Student: The target is a DUF7662 domain-containing protein from Chloroflexota, possibly just one domain of it, and the binder is a nanobody.

Target sequence: MLMAKYRPLAKFLEDSARTEGTVILSFAQIEDVTGTALPASARAYRSWWGNDSYHVQAVAWRAAGWRVFKVDMGRQVVTFIRAS

Starting nanobody: QVQLQESGGGLVQPGGSLRLSCSASGSISGINFMGWYRQALGKQRELVANIFNDGSIYYIDSVKGRFTISRDNAKNMVYLQMNSLKPEDTAVYFCNAGERSRGRYYGTISYWGQGTQVTVSS

The predicted pose of the binder on its target:
Amino acid sequence: MLMAKYRPLAKFLEDSARTEGTVILSFAQIEDVTGTALPASARAYRSWWGNDSYHVQAVAWRAAGWRVFKVDMGRQVVTFIRAS
Amino acid sequence: QVQLQESGGGLVQPGGSLRLSCSASGSISGINFMGWYRQALGKQRELVANIFNDGSIYYIDSVKGRFTISRDNAKNMVYLQMNSLKPEDTAVYFCNAGERSRGRYYGTISYWGQGTQVTVSS
């Protein structure tokens, strides 16, 4: 269920990889892509955006070939970089 | 509309150095990062380095410690200093600029230069 929640984000990133090595999305844009609200922990904790394999959201973007490079919690913006 | 122009490519021996330059002009106030990609013959274009507006910098592992990206905001210039060059660095190098799209358009709006050839050969 949680992996399905982030599948649309993974697909967006997979599609972006054809032309891009860097993708910048706001939290609101991520919510639009997934069609659901981000959990409170995504807005409260920088660690939620970590690339650790136990985070289901991180499994999704890593499987798409991307990782989070940085997150700006104040401006609510995430930068993804193509892993390979 | 953003226009990017690269310069500084050329032929160099292994171990040598080159400095690439990229000038940005046009509607540049919305740019969030600038950087360099490269494309070797028969290969996919790959990111080399990015420099972001907040000063953060990303390099791919294969160039880390040898390449340095920098910028001059007054001149709207980005540079790639390439030291200790290897034959596998041979590629066309492209300047890239990106901005975060707003509203219902997602992802990055990307702008590209025409490319400059770097050849590392004995």
């Amino acid at each position: 269920m949680l992996m399905a929640k982030y599948r649309p984000l993974a697909k967006f990133l997979e599609d972006s990889a054809r032309t891009e090595g860097t993708v910048i999305l706001s939290f609101a844009q991520i919510e639009d892509v997934t069609g659901t609200a981000l959990p409170a922990s995504a807005r409260a904790y920088r660690s939620w955006w970590g690339n650790d394999s136990y985070h289901v959201q991180a499994v999704a973007w890593r499987a798409a070939g991307w990782r989070v490079f940085k997150v700006d919690m104040g401006r609510q913006v995430v930068t993804f970089i193509r892993a390979s | 509309q953003v226009q990017l122009q690269e310069s500084g490519g050329g032929l160099v021996q292994p171990g040598g150095s080159l400095r690439l330059s990229c000038s940005a002009s046009g509607s540049i106030s919305g740019i969030n990062f600038m950087g360099w990609y490269r494309q070797a013959l028969g290969k996919q274009r790959e990111l080399v380095a990015n420099i972001f507006n907040d000063g953060s910098i990303y390099y791919i592992d294969s160039v880390k410690g040898r390449f340095t990206i920098s910028r001059d905001n007054a001149k709207n210039m980005v540079y790639l200093q390439m030291n200790s060059l290897k034959p596998e660095d041979t590629a066309v190098y492209f300047c890239n600029a990106g901005e975060r799209s707003r509203g219902r358009y997602y992802g990055t709006i990307s702008y590209w230069g025409q490319g400059t050839q770097v050849t590392v050969s004995s």

Where is the site?

Tutor: It centers on target strands carrying T22, I24, F69, K70 and I81, bordered by loop residues E20 and G21 and helical Q29. Nanobody numbering is sequential along the chain. All structures and binding effects here are model predictions, not experimental findings.

Student: What happens with N50M and S56W in the nanobody's CDR2?

Tutor: They are predicted to destabilize the complex greatly. N50 hydrogen-bonds to target T22 and S56 to target K70. Larger, greasier side chains probably suit these polar partners poorly, but the mutant has no reliable pose to inspect.

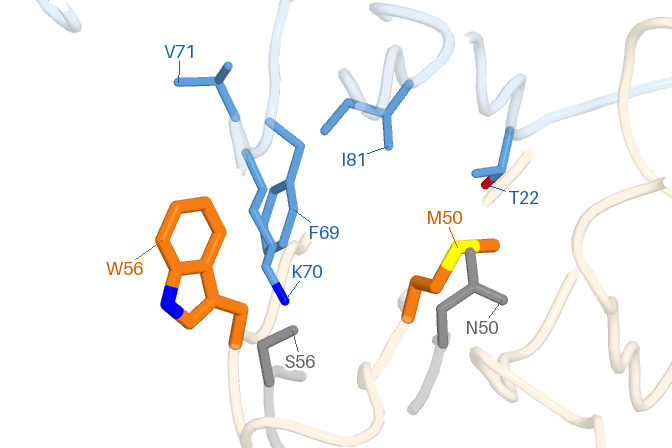
N50M and S56W near target T22, F69 and K70, with old side chains gray, new ones orange and target residues blue. Throughout, dashed lines are the polar contacts of just the one model drawn; a bond that most other predictions lack is treated as absent in the text.

Student: And F33M in CDR1 with F52Y in CDR2?

Tutor: This mutant is far less likely to bind, by the model. F33 rests on target T22 and I24, and F52 on target T22, F69, K70 and T79. Losing a ring or adding a hydroxyl may spoil that fit, though the resulting pose is too uncertain to say.

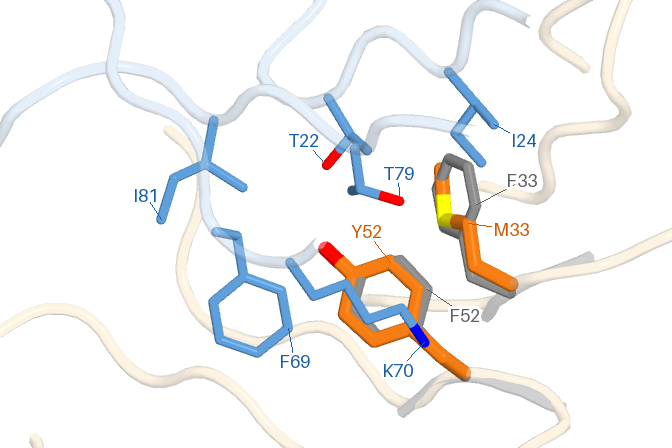
F33M and F52Y beside target T22, I24, F69 and T79.

Student: What about S56D and Y58W in CDR2?

Tutor: Predicted binding is stronger, and this becomes the baseline. D56 turns serine's hydrogen bond with target K70 into a salt bridge and also touches target F69. W58 gives up a hydrogen bond to target R67 but still covers target F69 and I81. Charge pairing, the broader ring or both could be responsible.

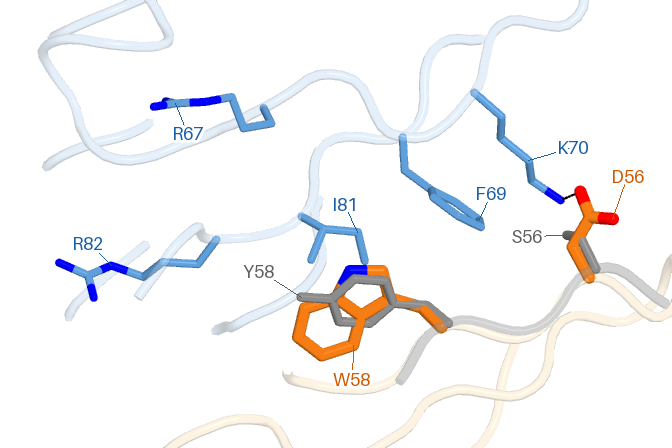
S56D and Y58W with target R67, F69, K70 and I81.

Student: How do Y105V and Y106L in CDR3 compare?

Tutor: Predicted binding is essentially unchanged, so the baseline stays. Y105 only grazes target Q29, whereas V105 hydrogen-bonds to it through its backbone. L106 keeps tyrosine's packing against target F12 and V33, trading D32 for Q29. Neither ring seems essential.

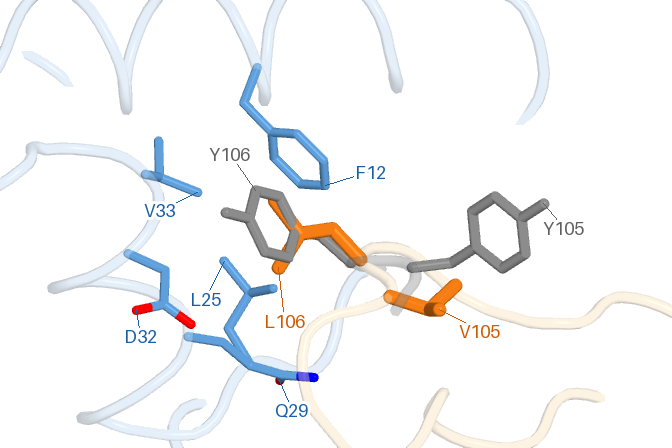
Y105V and Y106L near target F12, Q29, D32 and V33.

Student: And G107V with S110Y, also in CDR3?

Tutor: The calculation strongly disfavors them. Y110 lies against target E20, losing serine's hydrogen bond to it while reaching the backbone of target T22. V107 only brushes target Q29, and binder S101 and Y106 lose contacts with that helix. The added bulk may displace the loop.

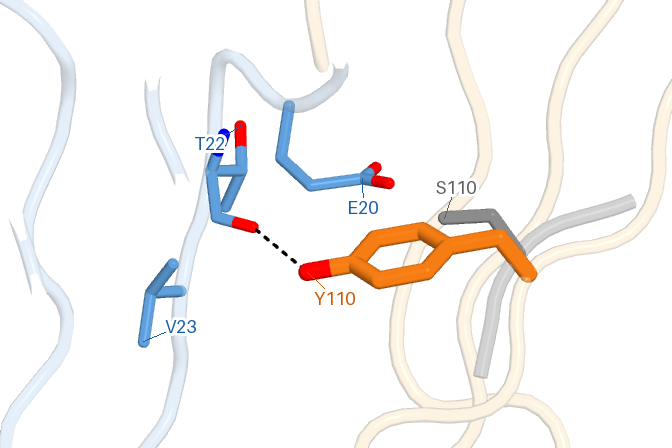
S110Y beside target E20, T22 and V23.

Student: What do Y106D and S110R do?

Tutor: They are computed to be highly unfavorable, with no dependable pose. Aspartate would bring negative charge near target D32 and the nonpolar F12 and V33. Arginine might pair with target E20 in principle, but is much longer than the serine bonded there.

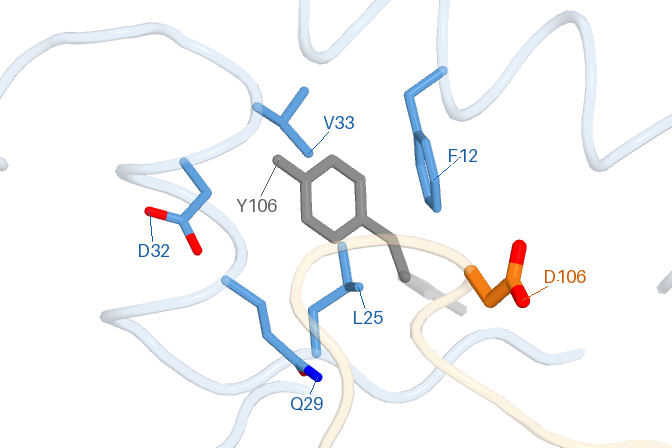
Y106D with target F12, D32 and V33.

Student: What about Y106Q alone?

Tutor: It is predicted to stabilize the complex and joins the baseline. Tyrosine's packing on target F12, D32 and V33 disappears, but the backbones of binder Q106 and G103 hydrogen-bond to target Q29, while binder R104 and Y105 meet target D32. The benefit seems to come from the loop resettling.

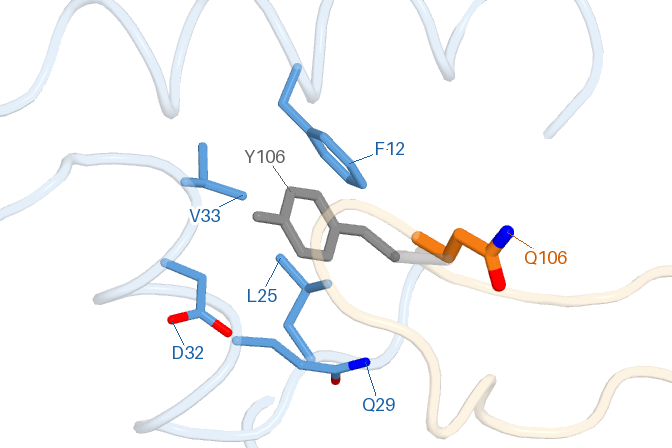
Y106Q near target F12, Q29, D32 and V33.

Student: Back in CDR2, how do D56L and W58V fare?

Tutor: Predicted binding is much weaker, and the model cannot place the nanobody with confidence. Leucine cannot form the salt bridge to target K70, and valine offers target F69 and I81 far less surface than tryptophan.

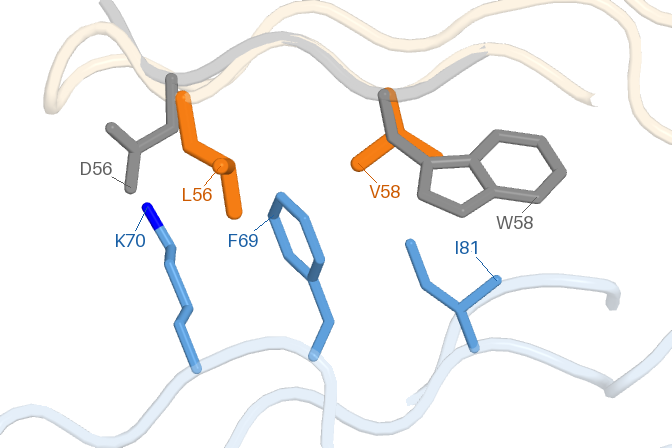
D56L and W58V laid onto the baseline pose, with target F69, K70 and I81.

Student: And W58Y with Y105T?

Tutor: The pair is disfavored by the calculation. Y58 still meets target F69 and I81, though with a smaller ring. T105 keeps contact with target D32 but not V33. Reduced packing at either position could explain it.

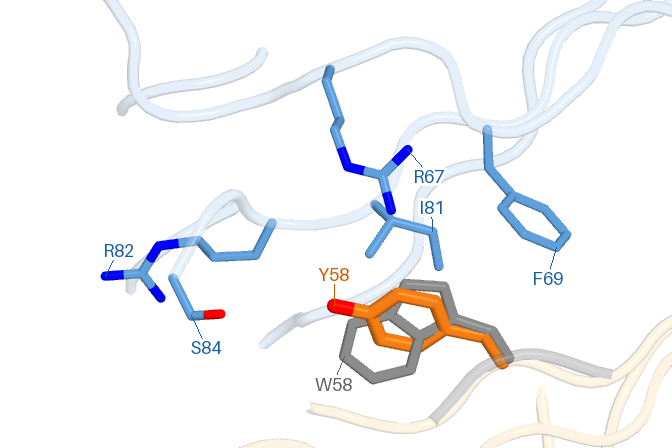
W58Y beside target R67, F69 and I81.

Student: What does G107W do?

Tutor: It makes the nanobody much less likely to bind, by the model. Where glycine hardly touches the target, tryptophan contacts its F12, L25, Q29 and V33. Yet binder G103 loses its bond to target Q29, and binder Y105 leaves target D32 and V33. The loop may need glycine's small size or flexibility.

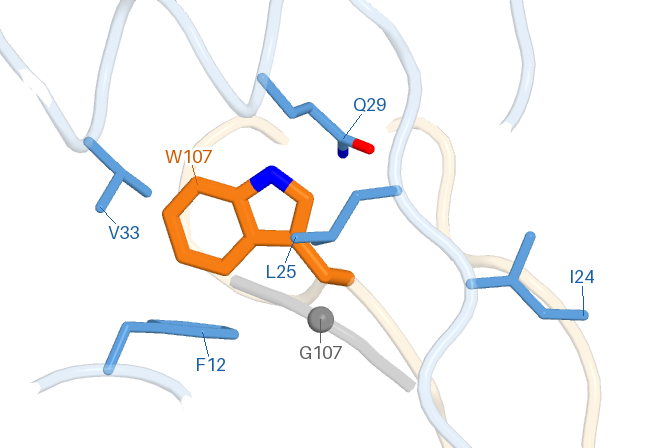
G107W among target F12, L25, Q29 and V33.

Student: How about D56Y and I57F?

Tutor: They are predicted to destabilize the complex severely, leaving no trustworthy pose. Tyrosine removes the charge facing target K70. I57 only skims target F69, so the effect of a ring there is unclear.

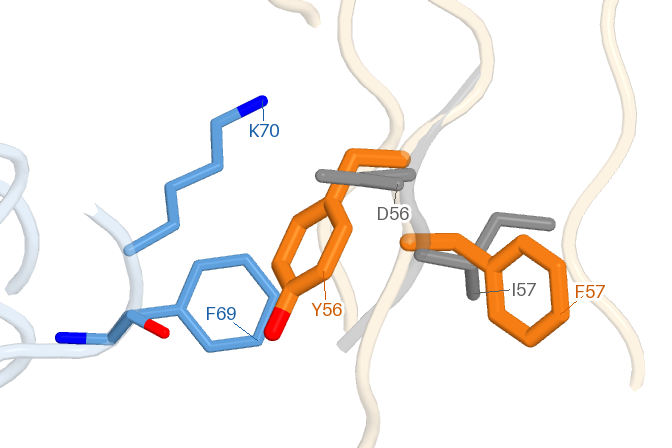
D56Y and I57F laid onto the baseline pose, near target F69 and K70.

Student: And D56L by itself?

Tutor: That alone is computed to be very unfavorable. Leucine still touches target K70 but loses the salt bridge and the contact with target F69. Nonpolar contact with the lysine is apparently a poor replacement for pairing with its charge.

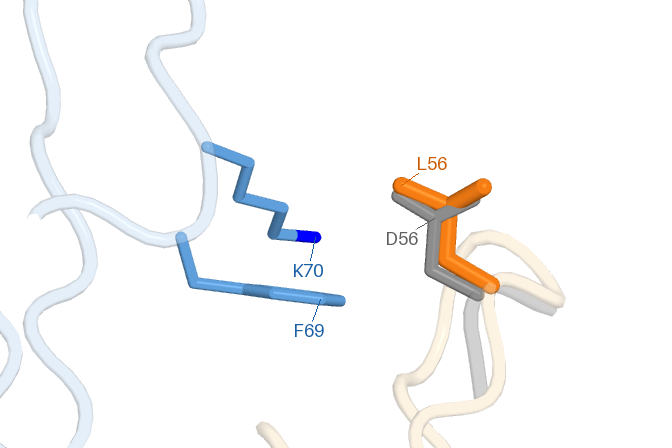
D56L next to target F69 and K70.

Student: What happens with R100T in CDR3?

Tutor: Predicted binding is far weaker. Arginine lies against target I24, which threonine scarcely reaches, and binder S101 loses its backbone bond to target Q29. Arginine's long stem probably serves as a packing surface.

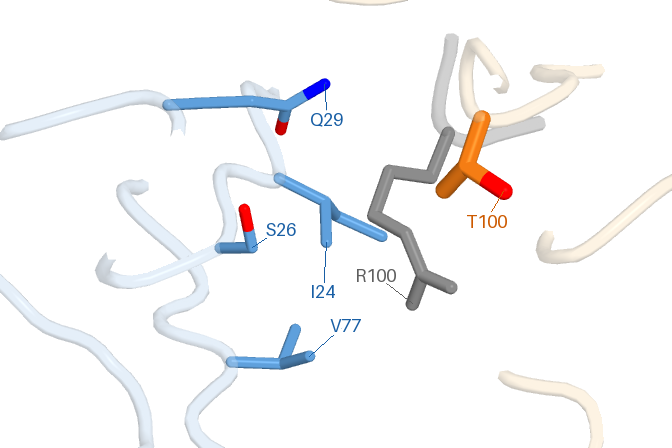
R100T near target I24, Q29 and V77.

Student: And R100F with Y105T?

Tutor: This mutant is favored by the calculation, and both substitutions enter the baseline. F100 extends the packing from target I24 to L25 and V77, while T105 leaves target D32 and V33 and just grazes F12. Binder R102 gains hydrogen bonds to target Q29 and the backbone of target R75, despite the arginines' like charges. A ring plausibly suits this nonpolar patch, though its effect is not isolated.

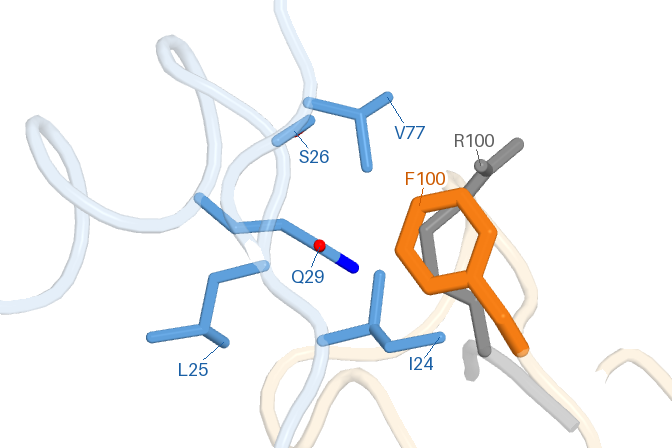
R100F with target I24, L25 and V77.

Student: What about D56S and F100E?

Tutor: Together they are less likely to bind, by the model. S56 reduces the salt bridge with target K70 to a hydrogen bond. E100 gains a salt bridge to target R75 but abandons target L25 and V77, and binder R102 loses its hydrogen bonds. The new charge pair apparently cannot cover these losses.

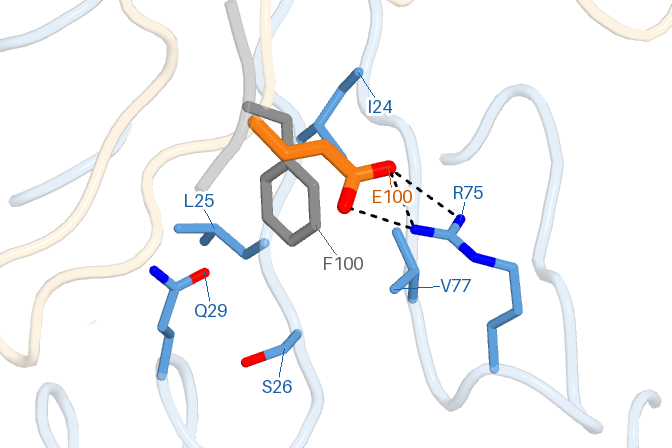
F100E near target I24, L25, R75 and V77.

Student: And F100E with W58Y?

Tutor: The calculation disfavors this heavily. E100 again trades packing for a salt bridge to target R75, and Y58 offers target F69 and I81 a smaller ring. Even a new salt bridge from binder R104 to target D32 does not compensate. The contacts don't explain why the drop is so large.

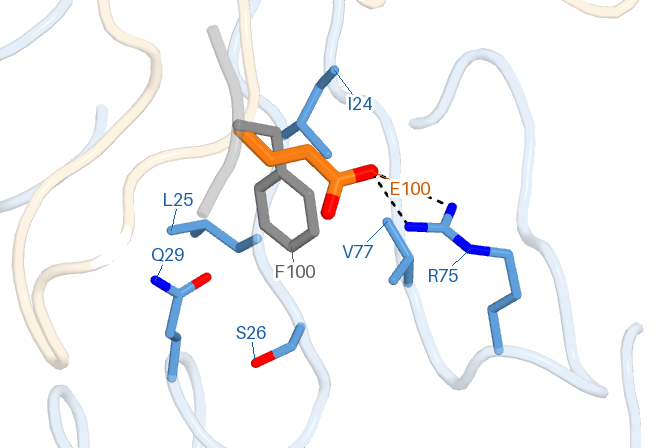
F100E beside target I24, R75 and V77.

Student: How do N50D and R102Y turn out?

Tutor: They are predicted to destabilize the complex sharply, and the pose moves. D50 loses asparagine's hydrogen bond to target T22 and finds no lasting partner. Y102 contacts target D15 and S16, whereas arginine bonds to target Q29 and R75. Either substitution could drive the shift.

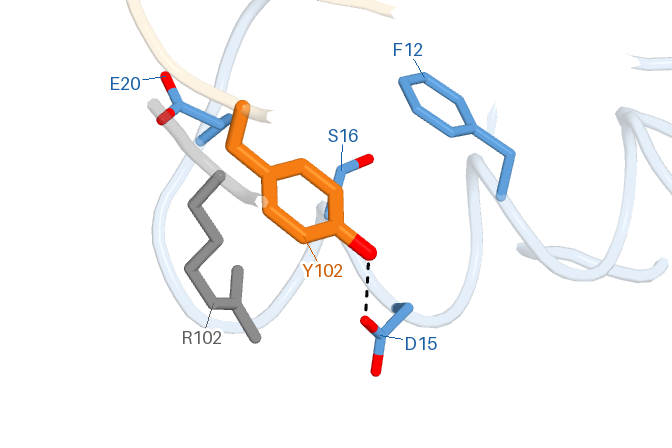
R102Y, with the old binder laid onto the new pose, near target F12, D15 and S16.

Student: And D54I in CDR2 with S110H in CDR3?

Tutor: The computed effect is strongly unfavorable, and no convincing pose emerges. Isoleucine cannot keep D54's salt bridge to target K70, and histidine may not reproduce serine's hydrogen bond to target E20.

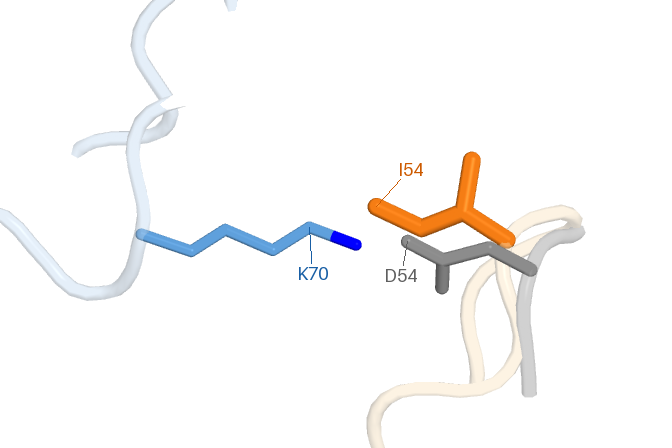
D54I laid onto the baseline pose, beside target K70.

Student: Which design is best overall?

Tutor: The one carrying S56D, Y58W, R100F, Y105T and Y106Q. Its predicted binding is much stronger than the starting nanobody's, and its interface is modelled with confidence.

Final nanobody: QVQLQESGGGLVQPGGSLRLSCSASGSISGINFMGWYRQALGKQRELVANIFNDGDIWYIDSVKGRFTISRDNAKNMVYLQMNSLKPEDTAVYFCNAGEFSRGRTQGTISYWGQGTQVTVSS

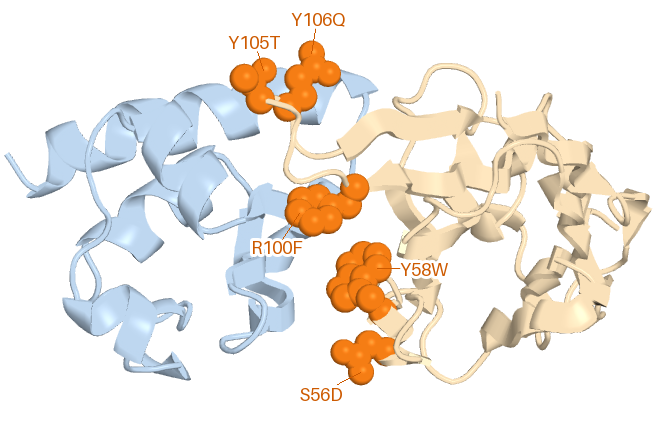
The final complex, with the target pale blue, the binder pale orange and side chains that differ from the start as orange spheres.

Student: So what does this target want from a binder?

Tutor: The predictions favor aromatic packing across its strands: binder F33 on target T22 and I24, F52 and W58 on target F69 and I81, and F100 on target I24, L25 and V77. They also favor acidic residues at binder 54 and 56 facing target K70, with the clearest evidence at 56.

Binder N50 and S110 keep small polar side chains bonded to target T22 and E20, although they are only replaced in paired substitutions. CDR3 does best with glycine at 107, glutamine at 106 and its backbone bonded to target Q29.

The predictions argue against a nonpolar residue at 56, a short or acidic one at 100, and bulk at 107 or 110. Added contacts seem to be worth little when they cost the loop its existing ones.